The site on this target, an HTH luxR-type domain-containing protein from Hamiltonella, combines two kinds of chemistry. A short loop carrying leucine and phenylalanine lies between helices that display lysine, arginine and histidine. A binder has to cover the nonpolar patch while accommodating the charged and polar groups around it.

Target sequence: MDPPVDTFTEKELDIIFYAFQKLSPKDIGIKLSLFHRTVENRLQGIYDKIKVNSLDGLIEYCHTTGLDHHVPKKWLREGVGFFW

Starting antibody Fv: VH: QVQLTESGPGLVAPSQSLSITCTVSGFSLTRNDVHWVRQPPGKGLEWLVVIEYLDVEWYNSALKSRLSISKDNSKSQVFLKMNSLQTDDTAMYYCARGLTMDYWGQGTTLTVSS VL: DIELTQSPATLSVTPGDSVSLSCRASQSVDDGLHWYQQKSHESPRLLIKYATTLESGIPSRFSGSGSGTDFTLSINSVETEDFGMYFCQQYFIVPVTFGGGTKLEIK

Computed backbone of the complex, before any changes:
């Protein structure tokens, strides 16, 4: 079963990647150079899109769809991002 | 009623430091971000810095070494400091609330002149 | 940093005209763009948030459109109180940046 990568924008996939790792919106913002409120707003948009209401719901969605194995394009383009 | 009010020294000599205070009411600094923005006379808006409600600070990179921001949640005050002032730092200085900057103070004028 | 380019720099119109102001971003900002009005000797005033959402209390003759890199503020039937400066602002990526502004003036 292919992960539903086309359901999300690149920025949403970046946020999902860190949210799955249980980083807080504050820490996601630091990683992505986004205001934490922007991260919160984008997370809520993601929750609405996939019909969940929590981080636990998002994590479950990622497990059931295989999205938890997706590596965002920014990591692939950087070439060495896997080793820090 | 949501209000922001800037207060500062008005006139400062070159090479000195600026300290200005944004006093807020009608909302809490524990749940709202505050930005500083300046506007030189007859020119556009330049974003300076934000302190987010969880204390993350972001700075304009061009001014990176001269700015600092802090706040006192219990006094509802946000503090801007800028070092090594030059005449081109002459501007109106505003504080503004949140991601949308939906409320702005009236501004305080800083003149840097010998 | 994301550069916002506003055009035209000045727009001269007669009250009753309809106008469009352009803001172009150097890279995509999704819907992370706001529009402000600034009248002489006043603080900026939020008009449009998130590219298209009209701020409460702003007349419905104002509207915003666009996403990504190309954004438009439209004013249907300009009124005399609408003359002044208009700025776009992006917050999508730190740091926050503003456009250089468009001056709307009476012809």
């Amino acid at each position: 079963m292919d992960p539903p990568v086309d359901t999300f924008t690149e920025k949403e996939l970046d946020i999902i990647f860190y949210a799955f790792q249980k980083l807080s919106p504050k820490d996601i913002g630091i990683k992505l150079s986004l205001f934490h409120r922007t991260v919160e707003n984008r997370l809520q948009g993601i929750y609405d899109k996939i019909k969940v209401n929590s981080l636990d719901g998002l994590i479950e969605y990622c497990h059931t769809t295989g999205l938890d194995h997706h590596v965002p394009k920014k990591w692939l383009r950087e070439g060495v991002g896997f080793f820090w | 009623q949501v209000q922001l009010t800037e207060s500062g020294p008005g006139l400062v000599a070159p090479s000195q430091s600026l300290s200005i205070t944004c006093t807020v009411s009608g909302f809490s600094l524990t749940r709202n971000d505050v930005h500083w923005v300046r506007q030189p006379p007859g020119k556009g808006l330049e974003w300076l810095v934000v302190i987010e409600y969880l204390d993350v600070e972001w700075y304009n990179s061009a001014l990176k070494s001269r700015l600092s921001i802090s706040k006192d949640n219990s006094k509802s005050q946000v503090f801007l400091k800028m070092n090594s002032l030059q005449t081109d730092d002459t501007a109106m200085y505003y504080c503004a609330r949140g991601l949308t900057m939906d409320y702005w103070g009236q501004g305080t004028t800083l003149t840097v002149s010998s | 940093d994301i550069e916002l380019t506003q055009s035209p720099a000045t727009l001269s119109v007669t009250p009753g005209d309809s106008v469009s102001l352009s803001c172009r971003a150097s890279q995509s900002v999704d819907d992370g763009l706001h529009w402000y009005q600034q009248k002489s000797h006043e603080s900026p005033r939020l008009l449009i948030k998130y590219a298209t959402t009209l701020e409460s209390g702003i007349p419905s003759r104002f509207s915003g459109s666009g996403s990504g890199t190309d954004f438009t503020l439209s004013i249907n039937s300009v009124e005399t109180e609408d003359f002044g400066m208009y700025f776009c602002q992006q917050y999508f990526i730190v740091p926050v940046t503003f456009g250089g502004g468009t001056k709307l003036e009476i012809k």

All structures and outcomes here come from computation, not from experiment. Numbering runs sequentially along each chain and follows no antibody scheme. Binder residues are marked heavy or light, and unmarked residues belong to the target. Each candidate is built on the working design, the best so far, and compared with it.

The first candidate is heavy E52S, in CDR-H2. The glutamate lies against target F35 and H36 and hydrogen-bonds to the H36 backbone. The predicted effect on binding is strongly negative. No reliable pose emerges, so there are no new contacts to inspect. Serine is probably too short to reach that backbone.

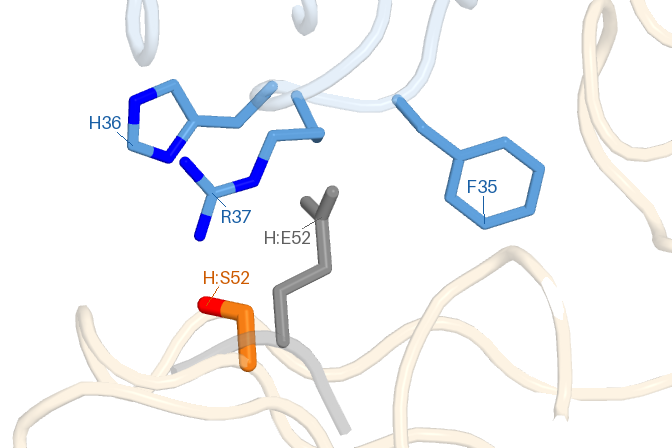
Heavy E52S with target F35, H36 and R37; in close-ups the old side chain is gray, the new one orange and the target's residues blue. The close-ups each come from a single predicted structure, whose polar contacts are dashed; some don't hold up in repeat predictions, and the text doesn't count them.

Heavy V56E replaces a valine that rests on target K26 and I30. The computed binding call is essentially no change. The glutamate forms a salt bridge with K26, but I30 loses its contacts with this position and heavy W58, and heavy L54 loses a backbone hydrogen bond to K26. These changes may cancel, and the valine stays.

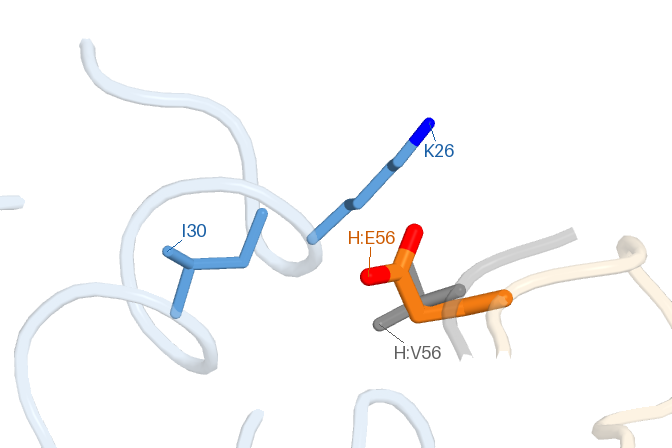
Heavy V56E with target K26 and I30.

Next comes heavy D33H + light F92V. The aspartate has no steady target contact, while the CDR-L3 phenylalanine lies against target K11 and R42. Predicted affinity is severely compromised. The complex cannot be placed with confidence. Valine may cover those long side chains poorly, or histidine may disturb CDR-H1, but the two mutations cannot be judged separately.

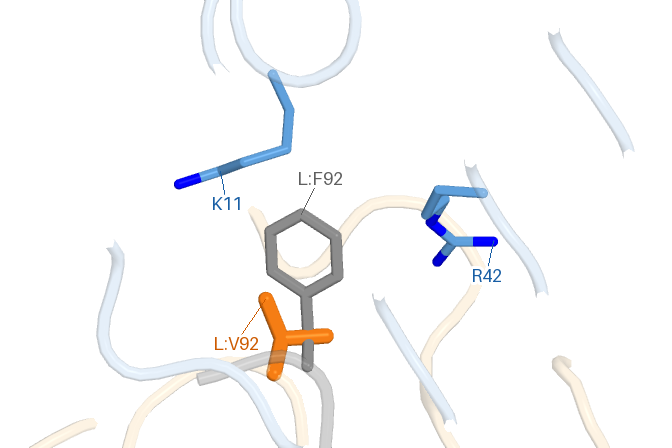
Light F92V, laid onto the earlier design's pose, with target K11 and R42.

Heavy E52N returns to the glutamate that touches target F35 and H36 and bonds to the H36 backbone. Against the working design, the modelled binding outcome is a large loss. Again there is no dependable pose. Asparagine can accept a hydrogen bond, but it is shorter and uncharged, so polarity alone seems insufficient.

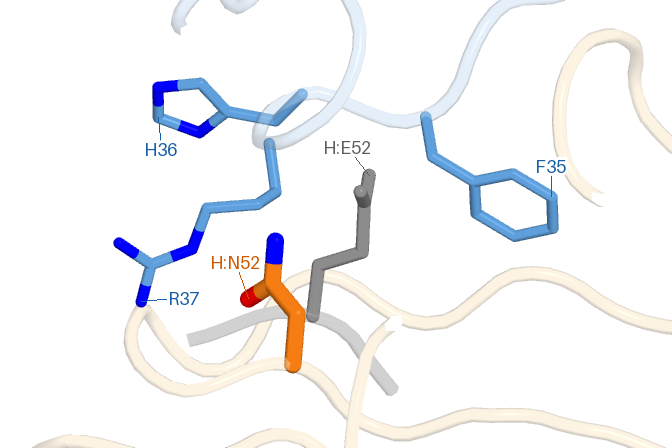
Heavy E52N with target F35, H36 and R37.

Heavy R31Y changes a CDR-H1 residue whose backbone hydrogen-bonds to target R37. The expected effect on binding is about neutral. Tyrosine keeps the same bond, which plausibly explains the tolerance, since either residue supplies the same main chain. The arginine stays.

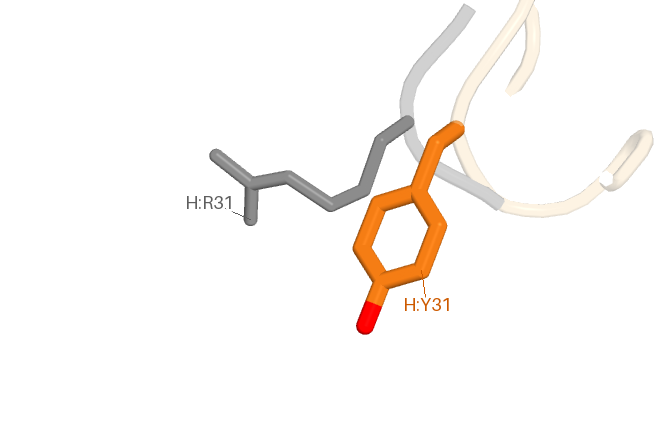
Heavy R31Y, with no target residue close enough to be drawn.

Light D30E lengthens a CDR-L1 aspartate that only grazes target R42. This pushes predicted binding upward. The glutamate makes a salt bridge with R42, apparently because one extra methylene brings the same charge within reach. The candidate becomes the working design.

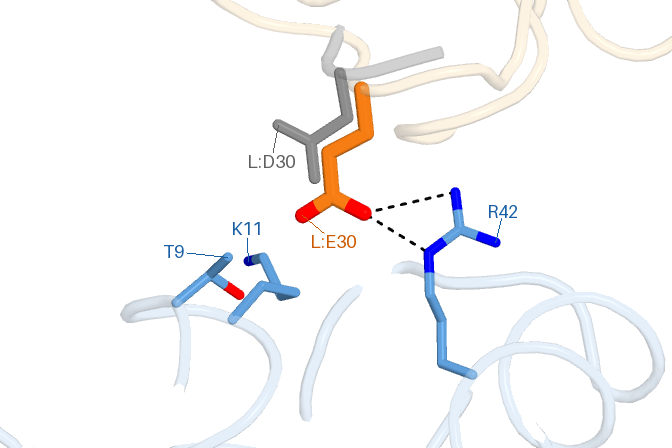
Light D30E with target T9, K11 and R42.

Light F92Y adds a hydroxyl to a ring that now touches target K11, T38 and R42. The computed effect on binding is negative. Tyrosine keeps K11 and R42 but leaves T38. Light D31 also loses its salt bridge with R42, and light Y91 its contact with F35. The hydroxyl may shift the ring enough to unsettle its neighbours, so phenylalanine is retained.

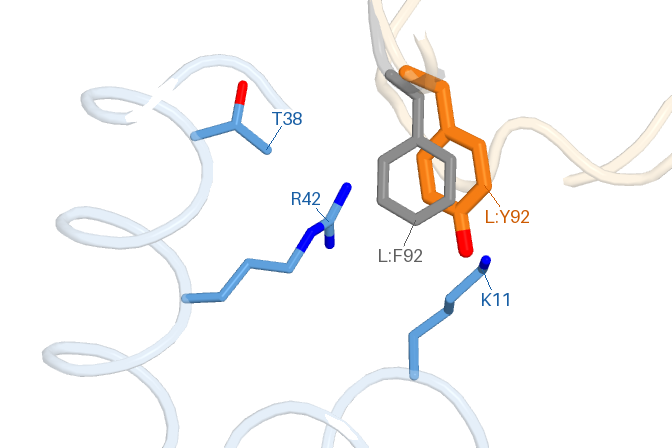
Light F92Y with target K11, T38 and R42.

Heavy W58L replaces a tryptophan spread across target G29, I30, S33 and F35. The predicted binding call is a major loss. The model finds no convincing pose. Leucine is hydrophobic too, but probably cannot span both the helix end and the loop as the broad indole does.

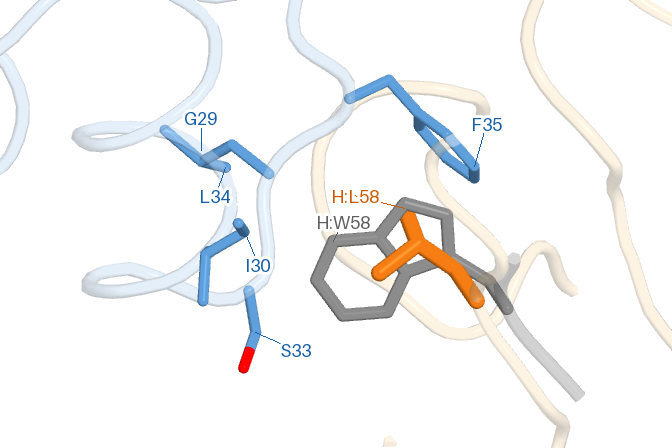
Heavy W58L with target G29, I30, S33, L34 and F35.

Heavy V52 is tried next, as heavy E52V, where the glutamate currently touches target F35 and bonds to the H36 backbone. Modelled affinity is badly compromised. The pose is once more uncertain, and valine has no side-chain acceptor to offer. Serine, asparagine and valine all give up both reach and negative charge, so either or both may be what matters.

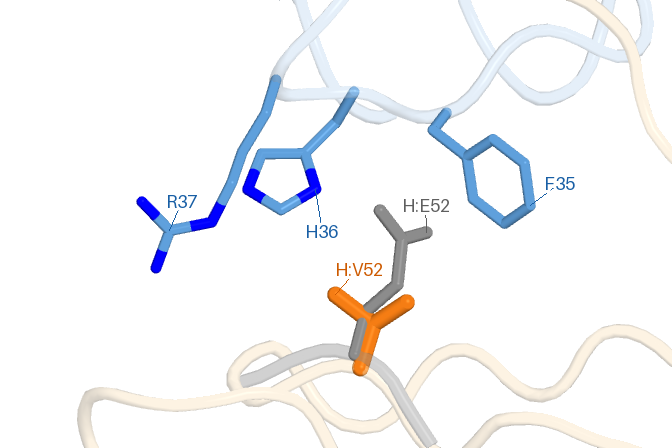
Heavy E52V with target F35, H36 and R37.

Light I93L alters a CDR-L3 residue that only brushes target K11, L32, S33 and L34. Relative to the working design, the expected binding outcome is a loss. Leucine brushes the same residues. Elsewhere, light Y91 leaves F35 and light F92 leaves R42, although heavy E52 and heavy Y53 gain contacts. Isoleucine's branching near the backbone may help shape the loop. It stays.

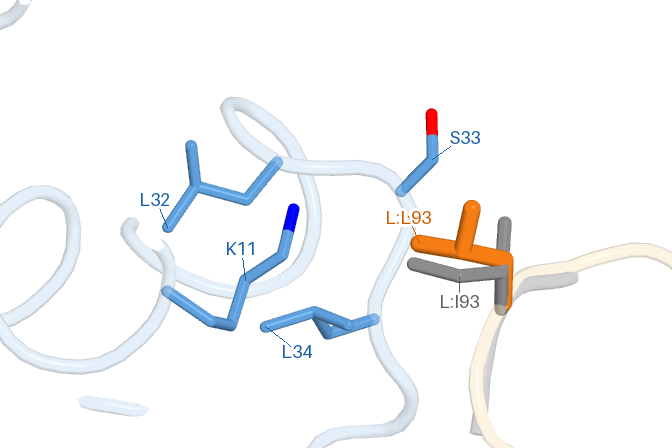
Light I93L with target K11, L32, S33 and L34.

Heavy Y53F removes the hydroxyl from a tyrosine that hydrogen-bonds to target H36 and lies against H36 and R37. The predicted effect on binding is favorable. Phenylalanine keeps both packing contacts without the hydrogen bond. The ring seems to be the useful part, and the hydroxyl may not repay the cost of shedding its water. This becomes the working design.

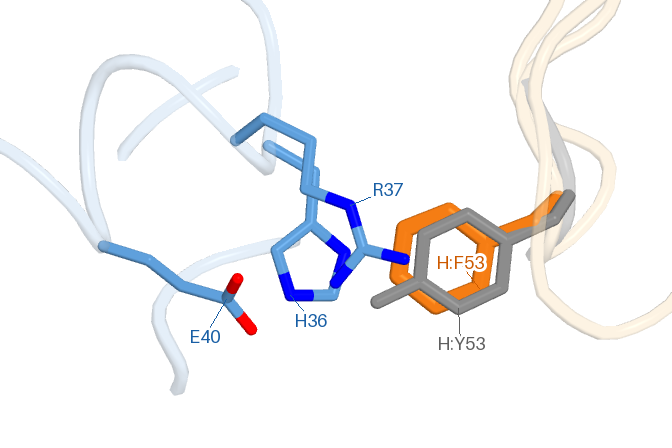
Heavy Y53F with target H36, R37 and E40.

Light V96S puts a polar group in place of a valine that touches target F35. It pushes computed binding downward. Serine still touches F35, while heavy H35 loses contact with that ring and heavy W47 gains it. A small hydroxyl-bearing side chain is probably a poorer lining for this hydrophobic pocket, and valine is kept.

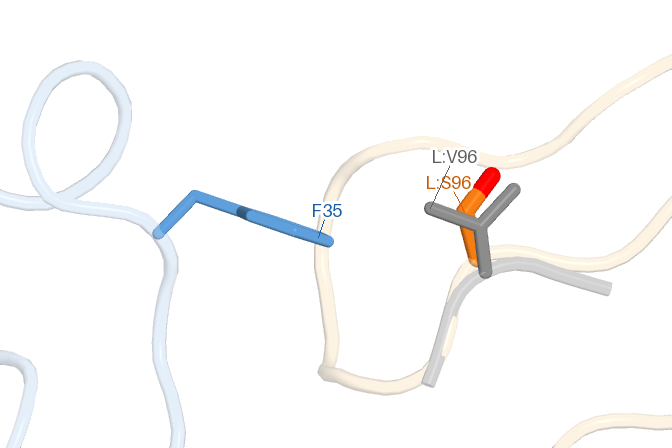
Light V96S with target F35.

Light I93L is now tested on the design carrying heavy F53, where the isoleucine skims target K11, S33 and L34. The modelled effect on binding is negative. Leucine skims those residues and L32, with no other change. The contacts do not explain the result, but it matches the earlier one.

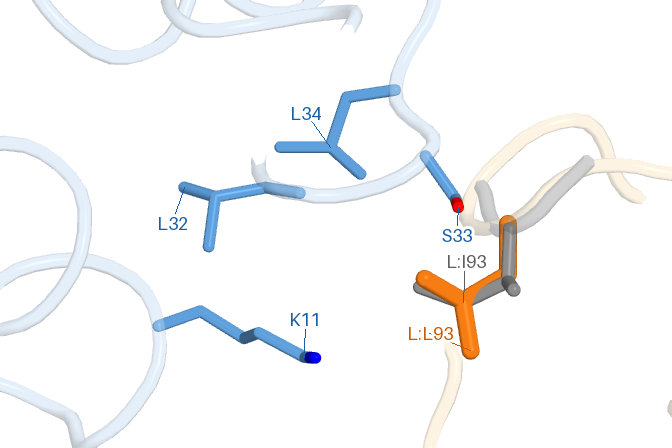
Light I93L with target K11, L32, S33 and L34.

Heavy L54F enlarges a leucine lying against target K26 and H36. The predicted binding call is a loss. Phenylalanine touches the same pair, but R37 loses both its backbone hydrogen bond from heavy R31 and its packing with heavy F53. The added bulk may displace these neighbours, so the mutation is dropped.

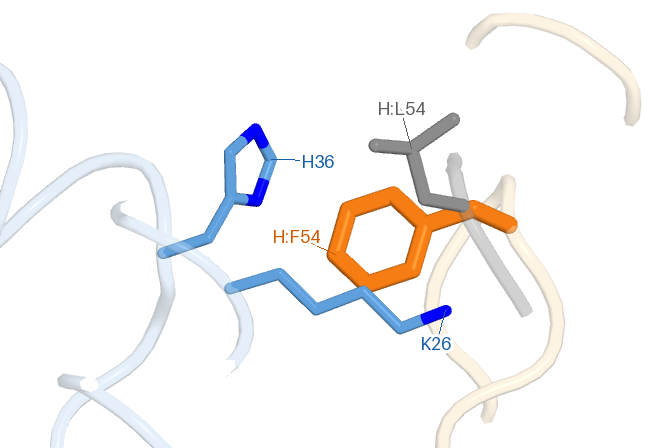
Heavy L54F with target K26 and H36.

The next candidate is heavy L54S + light Y91F. The leucine rests on target K26 and H36, and the tyrosine on target F35 and T38. Expected affinity is improved. Serine keeps both contacts and adds a hydrogen bond to H36 and a backbone hydrogen bond to K26. Light F91 only grazes F35 and T38, while heavy E52 regains packing on H36 and heavy W58 leaves G29. The new hydrogen bonds are a plausible cause, but neither mutation is tested alone. Both enter the working design.

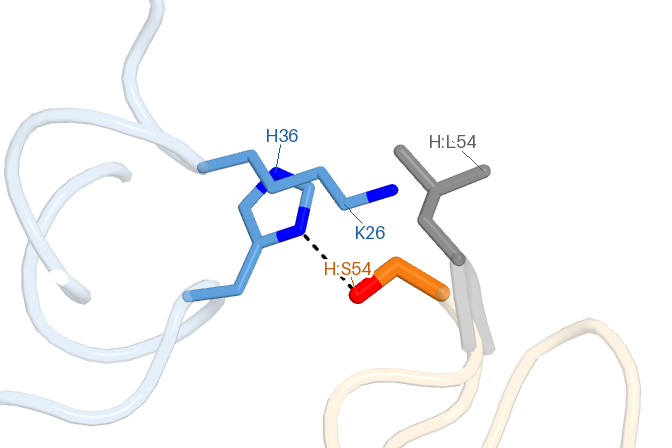
Heavy L54S with target K26 and H36.

Heavy F53M swaps the ring that lies against target H36 and R37 for a flexible chain. Compared with the working design, the computed binding outcome is a large loss. Methionine makes only glancing contact with either, and heavy S54 loses both hydrogen bonds and its packing on H36. A rigid, flat ring may be needed to hold this part of CDR-H2 in place.

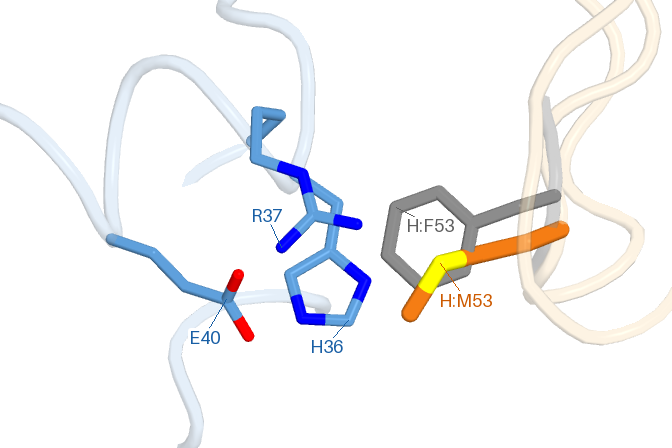
Heavy F53M with target H36, R37 and E40.

Heavy F53S puts a small polar residue in place of the same ring on target H36 and R37. The predicted effect on binding is detrimental. Serine hydrogen-bonds to H36, as does heavy E52, but the ring's packing disappears along with both hydrogen bonds of heavy S54. The new bonds may explain why the loss is smaller than with methionine. Phenylalanine stays.

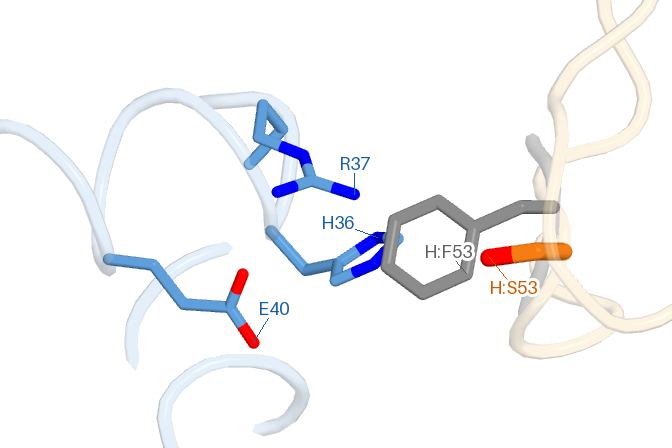
Heavy F53S with target H36, R37 and E40.

Light Y50R changes a CDR-L2 tyrosine that scarcely reaches target N41. It leaves modelled binding about where it was. Arginine makes no steady contact, which suggests that the position lies outside the functional interface. The tyrosine is kept.

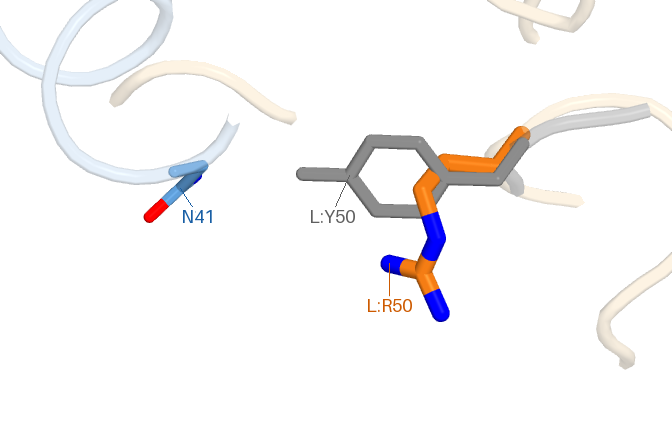
Light Y50R with target N41.

The best design overall is therefore the start with heavy Y53F + heavy L54S + light D30E + light Y91F. It is predicted to bind far better than the starting design, with moderate confidence in the modelled interface.

Final design: VH: QVQLTESGPGLVAPSQSLSITCTVSGFSLTRNDVHWVRQPPGKGLEWLVVIEFSDVEWYNSALKSRLSISKDNSKSQVFLKMNSLQTDDTAMYYCARGLTMDYWGQGTTLTVSS VL: DIELTQSPATLSVTPGDSVSLSCRASQSVEDGLHWYQQKSHESPRLLIKYATTLESGIPSRFSGSGSGTDFTLSINSVETEDFGMYFCQQFFIVPVTFGGGTKLEIK

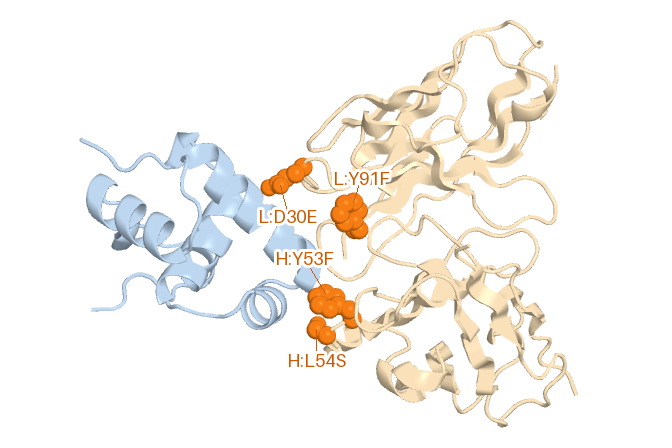
The whole final complex, with the target pale blue, the binder pale orange and the side chains that differ from the start as orange spheres.

The predictions favor a binder that encloses target F35 and secures the backbone on either side of it. Heavy H35, E52, W58 and L99 and light V94 and V96 surround the ring. Heavy E52 bonds to the H36 backbone, and light V94 pairs backbone to backbone with S33. Among the residues tried, heavy 52 needs the long, acidic glutamate, heavy 58 the broad tryptophan, and light 96 the nonpolar valine.

Against target H36 and R37, the predictions favor phenylalanine at heavy 53. Beside it, a small hydrogen-bonding serine at heavy 54 appears to suit K26 and H36, though it is tested only together with light Y91F. Target R42 favors acids that can reach it, namely light E30 alongside light D31. Nearby, phenylalanine is preferred at light 92 and isoleucine at light 93.

The changes to avoid are shortening heavy 52, shrinking heavy 58, removing the ring at heavy 53, enlarging heavy 54, and adding a hydroxyl at light 92 or 96. Heavy 31, heavy 56 and light 50 each tolerate the one substitution tried. A new salt bridge or hydrogen bond brings no predicted gain here when it costs the packing around it.